# A nanobody against a DUF600 family protein

A tyrosine, able both to pack with its ring and to hydrogen-bond with its hydroxyl, sits on a strand of the target, a DUF600 family protein from Gammaproteobacteria. A 122-residue nanobody was varied against this protein, each round starting from the current lead. All structures and binding effects described here were computed, and none was measured in a laboratory.

Target sequence: MATLKEFVELVDHLIELTQEKTITWLREEAPSSLMINGSKVKHVYTTEYNNKNLRIYEELYKYYTDEDEYHWQNRTIIDFVDGEDSIFEFPQTSNSWDLLKAIQYRDVDIDGFMNDILKRK

Starting nanobody: EVQLVESGGGLVQPGGSLTLSCAASGSDFIFFEMAWYRQAPGKKRELVAGIASDGNPNYMDSVKGRFTISRDNAKNSVYLQMNSLRAEDTAVYYCAAHGYRSSRRSPSSLYWGQGTLVTVSS

This is the structural model for those sequences.
């Protein structure tokens, strides 16, 4: 069975591939299946790499503190998918959020925006 | 599936310290968010602290700064270091594992240990 360290290394590798533009992520509407238990997901990012379909998204979910009380919490989910169906979910790793940020950086084109603004000053 | 066994409870004076331990069995430990809950007599079982598989902790306000949750993924273990104990901390403390899939994140899908009693009394 793969270790937590190996999943961290895999996510680091995905970050590098994203920054190098070796893989690109498609932003899609979140499938309704991700919100069945009251969770909130706005959109997902998907890519194909090494004959596997990967998905990453931010989930706002209910974290129950007792039978009737809960707090909203955020987490980043990475899973292998077949279409909209989750096949295998990664364990939580701290660098999962860094991957999401790297994807968003490319999706918004932060470098283009900064070059236009800062070079003109 | 996971089985959880707590240890380290006991009698301690106010202001004292205890360390609770939770040993987990099974190969899926890194996929679980782990937590400590407690239940005082006549009260609902309540969250004390949680810890993600990557070690990122969270705490209820009443214990923040006094309790520290940690995990050792190599030993399949979770710990709760309790400092500056007060009478109101007297309870049975339960180790819990939250389901690692979204559909398993309800109170009824938690895996529970047997509990360990902590009594804070002079």
């Amino acid at each position: 069975m793969a270790t937590l360290k190996e999943f961290v290394e895999l996510v680091d590798h995905l970050i590098e591939l994203t920054q190098e533009k070796t893989i690109t992520w498609l932003r899609e509407e979140a499938p309704s299946s991700l919100m069945i238990n009251g969770s909130k997901v706005k959109h997902v990012y998907t890519t194909e790499y090494n004959n596997k379909n990967l998905r990453i998204y931010e989930e706002l979910y209910k974290y129950y503190t007792d039978e009737d009380e809960y707090h909203w919490q955020n987490r980043t989910i990475i899973d292998f998918v077949d279409g909209e169906d989750s096949i295998f979910e990664f364990p939580q790793t701290s660098n999962s959020w860094d991957l999401l940020k790297a994807i968003q950086y490319r999706d918004v084109d932060i470098d283009g925006f900064m070059n236009d603004i800062l070079k003109r000053k | 599936e996971v089985q959880l066994v707590e240890s380290g409870g006991g009698l301690v004076q106010p202001g004292g310290s205890l360390t609770l331990s939770c040993a987990a069995s099974g190969s899926d430990f890194i996929f679980f968010e782990m937590a400590w809950y407690r239940q005082a007599p006549g009260k609902k079982r309540e969250l004390v602290a949680g810890i993600a598989s990557d070690g990122n902790p969270n705490y209820m306000d009443s214990v923040k700064g006094r309790f520290t949750i940690s995990r050792d993924n190599a030993k399949n273990s979770v710990y709760l270091q309790m400092n500056s104990l007060r009478a109101e901390d007297t309870a049975v403390y339960y180790c819990a594992a939250h389901g690692y899939r979204s559909s398993r994140r309800s109170p009824s899908s938690l895996y529970w240990g047997q509990g360990t009693l902590v009594t804070v009394s002079s």

Numbering runs sequentially along each chain and follows no antibody scheme. CDR1, CDR2 and CDR3 are the nanobody's variable loops.

## Round 1: D28T and R101H

The starting nanobody had no reliable placement on the target, so D28 in CDR1 and R101 in CDR3 had no assignable contacts. The D28T/R101H variant performed better in prediction and became the current lead. Neither new residue touched the target consistently, leaving the gain unexplained.

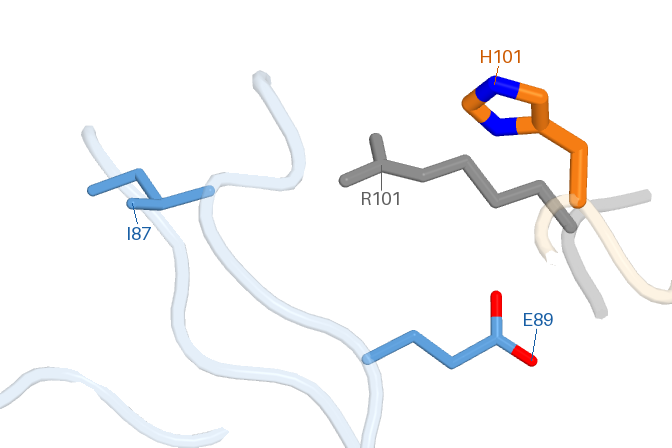
R101H near target I87 and E89, with the old side chain gray, the new one orange and target residues blue. Throughout, dashed lines are the polar contacts of just the one model drawn; the text follows the consensus of the predictions, so the two can differ.

## Round 2: D54R and P107I

In CDR2, D54 had hydrogen-bonded to the backbone of target S94, while P107 in CDR3 rested against target Y64. With D54R and P107I, predicted affinity fell sharply, and both were discarded. No dependable binding arrangement remained. The charge reversal may have been responsible, but neither replacement was tried alone.

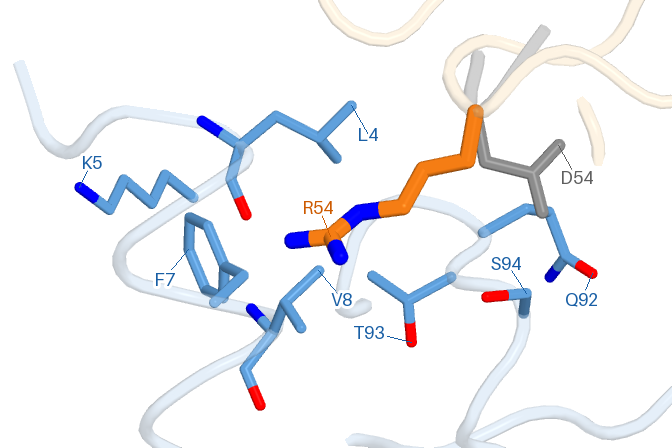
D54R, overlaid on the earlier design's pose, near target Q92, T93 and S94.

## Round 3: G50L

G50 in CDR2 had only grazed target Y63. G50L was flagged as probably binding far more loosely and was dropped. The nanobody lost its defined placement, suggesting too little room for leucine beside the tyrosine.

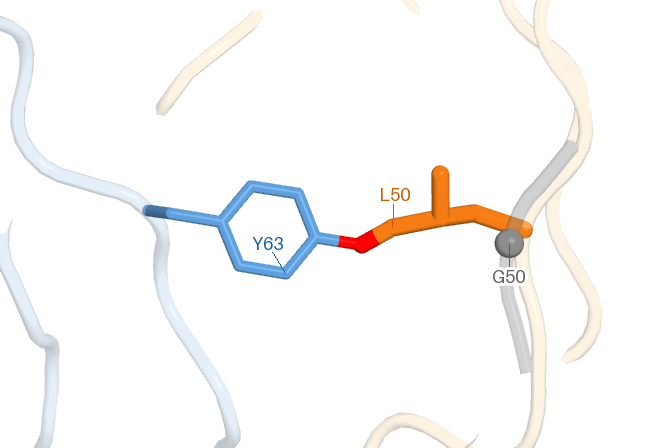
G50L and target Y63.

## Round 4: P107L

This replacement exchanged the CDR3 proline lying against target Y64 for leucine. The variant outperformed the current lead in the model and was carried forward.

L107 kept that contact and also reached target D66 and E67, probably because leucine extends farther than proline's compact ring. Elsewhere, binder H98 settled against target Y63, while binder N58 lost its hydrogen bond to that tyrosine.

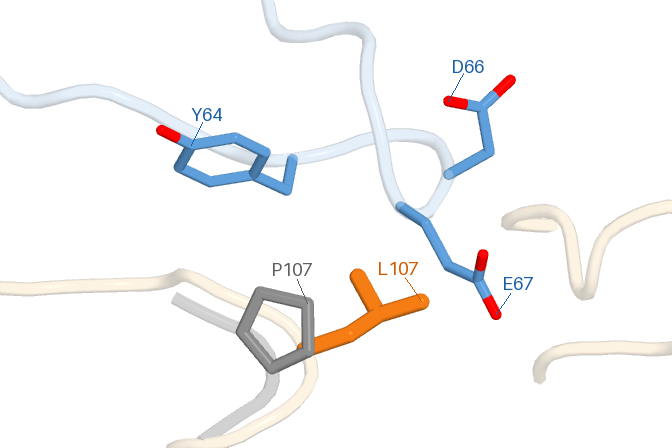
P107L with target Y64, D66 and E67.

## Round 5: E33T and S53L

E33 in CDR1 had brushed target Y61, Y63 and Q92, and S53 in CDR2 had hydrogen-bonded to the Q92 backbone. Once E33T and S53L were present, expected affinity was much lower, and the pair was rejected. No reliable complex emerged. Leucine lacks serine's hydrogen-bonding hydroxyl, a plausible cause, although E33T may have contributed.

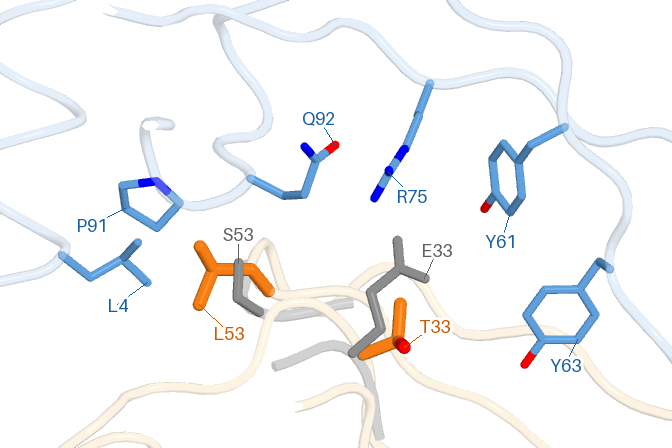
E33T and S53L, overlaid on the earlier design's pose, near target Y61, Y63 and Q92.

## Round 6: F32Y and Y100Q

F32 in CDR1 had no lasting target contact, and Y100 in CDR3 merely skimmed target F88 and E89. The F32Y/Y100Q variant was predicted to bind far more tightly and became the current lead.

Q100 lay against target E89 and hydrogen-bonded to the backbone of E89 and F90, while binder I30 gained contact with target P91. Y32 stayed unengaged. Glutamine's flexible amide probably suited the exposed backbone better than a rigid ring, though the two replacements were never separated.

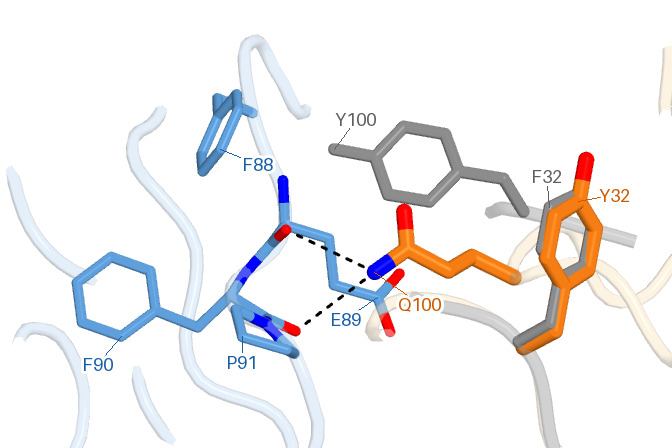
Y100Q and F32Y with target F88, E89, F90 and P91.

## Round 7: G50A

G50A added a methyl group where CDR2 lightly met target Y63. The variant's computed performance was on par with the current lead, so glycine stayed. Alanine made equally faint contact, suggesting space for a methyl group but not for leucine.

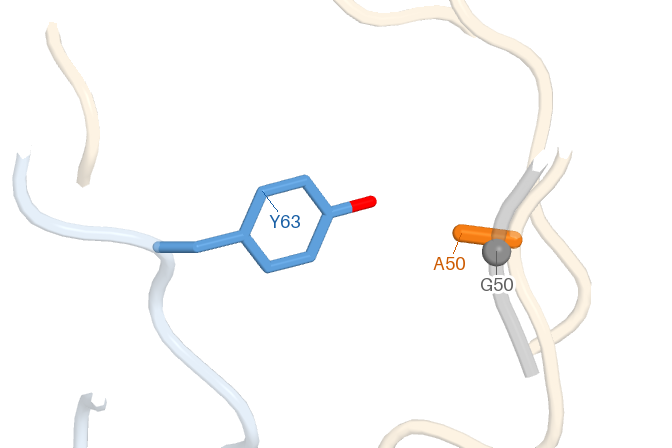
G50A and target Y63.

## Round 8: H98I and S103G

Within CDR3, H98 had leaned on target Y63 and S103 had grazed target N37. With H98I and S103G, predicted affinity was essentially unchanged, and the pair was not kept. I98 still met Y63, binder E33 gained a hydrogen bond to it, and G103 made no persistent contact. A gain and a loss may have cancelled.

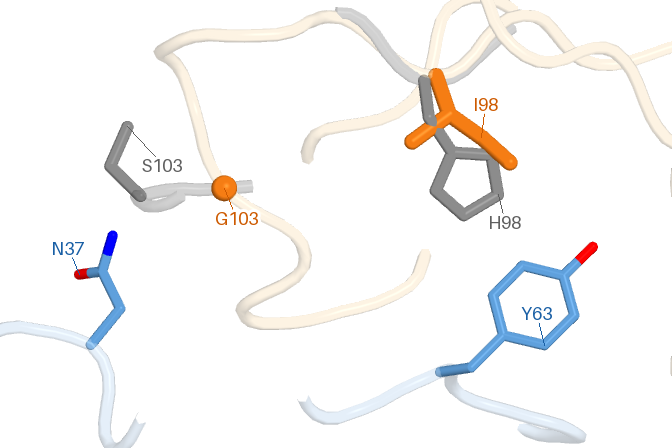
H98I and S103G with target N37 and Y63.

## Round 9: S106L

S106 in CDR3 had made marginal contact with target Y64. S106L was modelled as probably indistinguishable from the current lead and was set aside. Leucine packed against Y64, but neighboring binder L107 lost contact with target E67, perhaps offsetting any benefit.

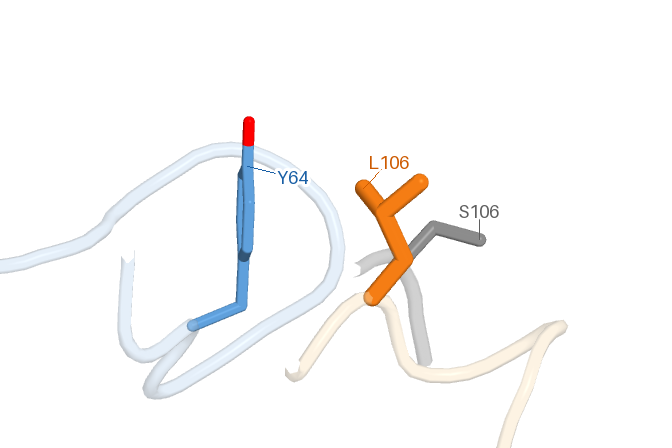
S106L and target Y64.

## Round 10: F31Y and S53D

F31 in CDR1 had nestled among target M1, F88, F90 and P91, while binder S53 bonded to the backbone of target Q92. The F31Y/S53D variant performed far worse in prediction and was discarded. It could not be placed reliably. A hydroxyl in the nonpolar patch, a charge beside the backbone, or both could have been responsible.

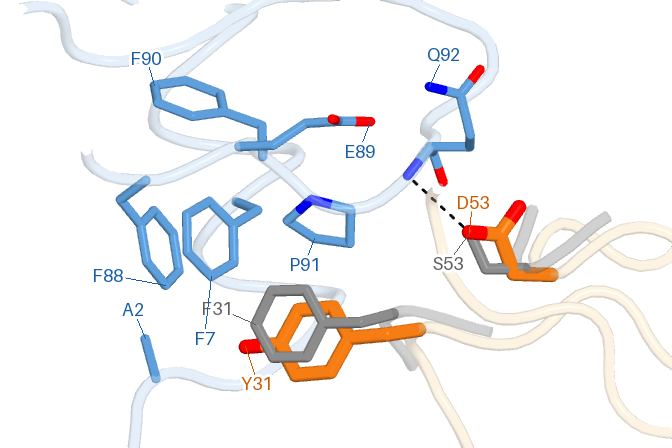
F31Y and S53D near target F88, F90, P91 and Q92.

## Round 11: S106I

Isoleucine replaced the CDR3 serine that brushed target Y64. Expected affinity stayed about the same, and serine was retained. Like leucine, isoleucine rested against Y64, suggesting that extra nonpolar contact from this position was worth little.

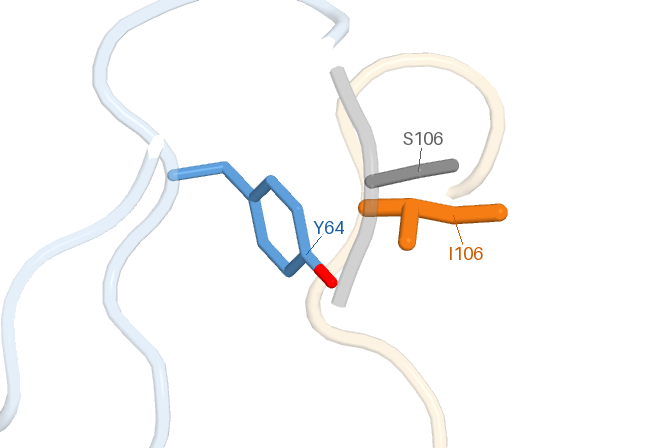
S106I and target Y64.

## Round 12: M34I

M34 in CDR1 had no consistent partner on the target. M34I was flagged as probably binding much like the current lead and was not adopted. I34 also stayed out of the interface, and although binder E33 gained a hydrogen bond to target Y63, no evident advantage followed.

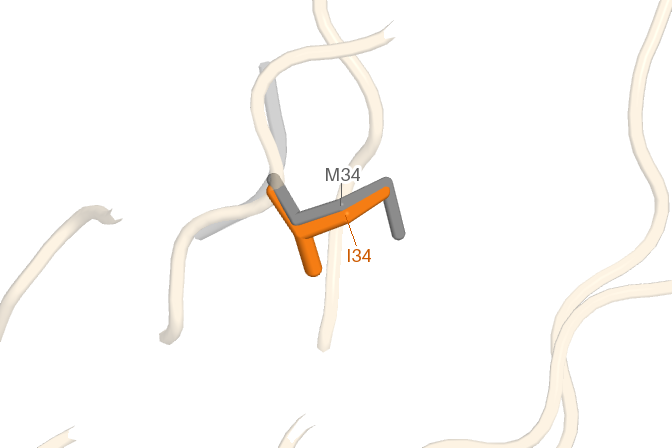
M34I, with no target residue close enough to be drawn.

## Round 13: S53D

The CDR2 serine bonded to the backbone of target Q92 now became aspartate with no accompanying change. In the model, this variant fared far worse than the current lead and was rejected.

D53 kept the hydrogen bond and packed against Q92, while binder S102 and S103 gained hydrogen bonds to target E59 and N37, respectively. These contacts did not explain the loss. One possibility was the cost of stripping water from a carboxylate in a confined space.

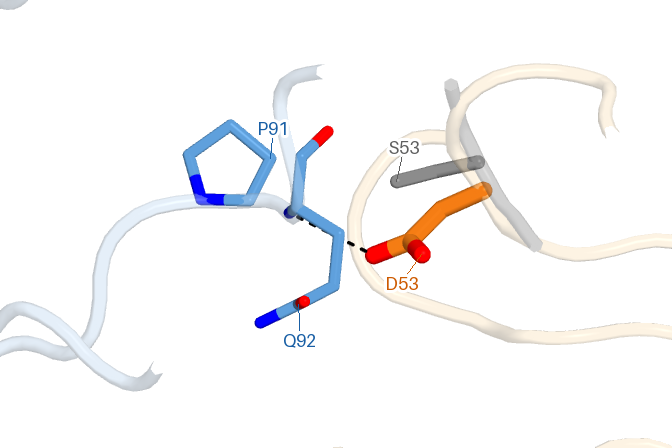
S53D with target P91 and Q92.

## Round 14: L107K

L107 in CDR3 had lain across target Y64, D66 and E67. With L107K, computed affinity was much lower, so leucine stayed. Despite the nearby acids, lysine found no steady partner, and binder M60 lost contact with target T65. This surface apparently rewarded nonpolar packing over complementary charge.

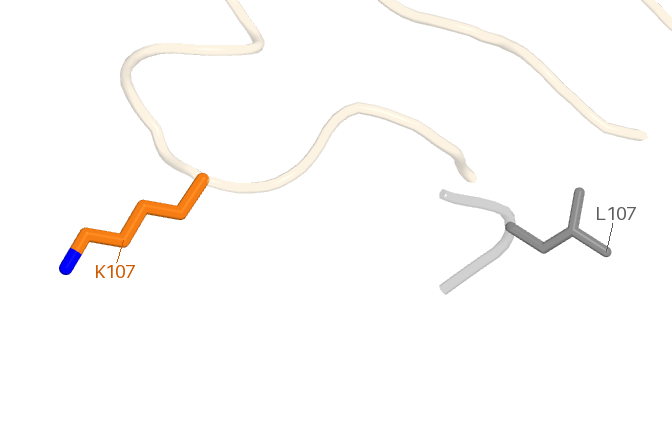
L107K, with the old binder overlaid on the new pose and no target residue close enough to be drawn.

## Round 15: H98I

The CDR3 histidine against target Y63 became isoleucine, this time with binder S103 intact. H98I was predicted to bind more tightly and was kept.

I98 maintained the contact, and binder E33 hydrogen-bonded to Y63. That bond had appeared without benefit in rounds 8 and 12, so a better nonpolar fit against the ring may have mattered more. The comparison also suggested that S103G had masked the gain in round 8.

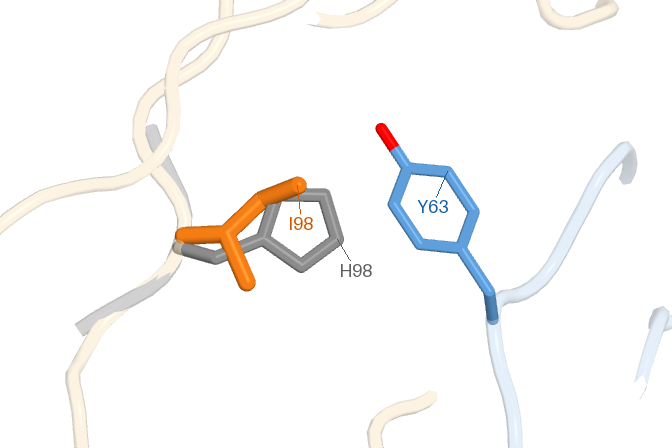
H98I and target Y63.

## The final design and what the target favored

The best design came from round 15 and carried D28T, F32Y, H98I, Q100 in place of Y100, R101H and P107L. It was predicted to bind far better than the start, through a confidently modelled interface.

Final nanobody: EVQLVESGGGLVQPGGSLTLSCAASGSTFIFYEMAWYRQAPGKKRELVAGIASDGNPNYMDSVKGRFTISRDNAKNSVYLQMNSLRAEDTAVYYCAAIGQHSSRRSLSSLYWGQGTLVTVSS

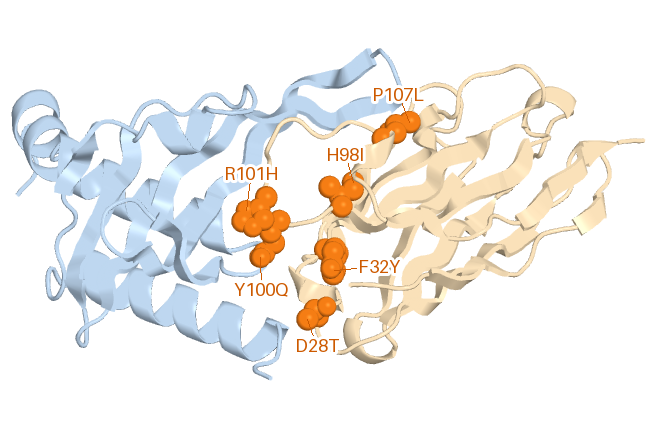
The final complex, with the target pale blue, the binder pale orange and side chains differing from the start as orange spheres.

The predictions favored nonpolar side chains in two regions. Binder I30 and F31 covered the patch around target F7, F88, F90 and P91, while binder I98 and L107 met target Y63 and Y64. The nanobody's framework assisted, with Y37 bonding to the Y64 backbone, L47 and M60 against target T65, and K44 in a salt bridge with target D68.

Along the target backbone, the predictions favored neutral hydrogen-bonding groups: glutamine at binder position 100 for E89 and F90, and a small serine at 53 for Q92. They disfavored bulk at binder position 50, aspartate at 53 and lysine at 107, and gave no reward for larger nonpolar side chains at 106.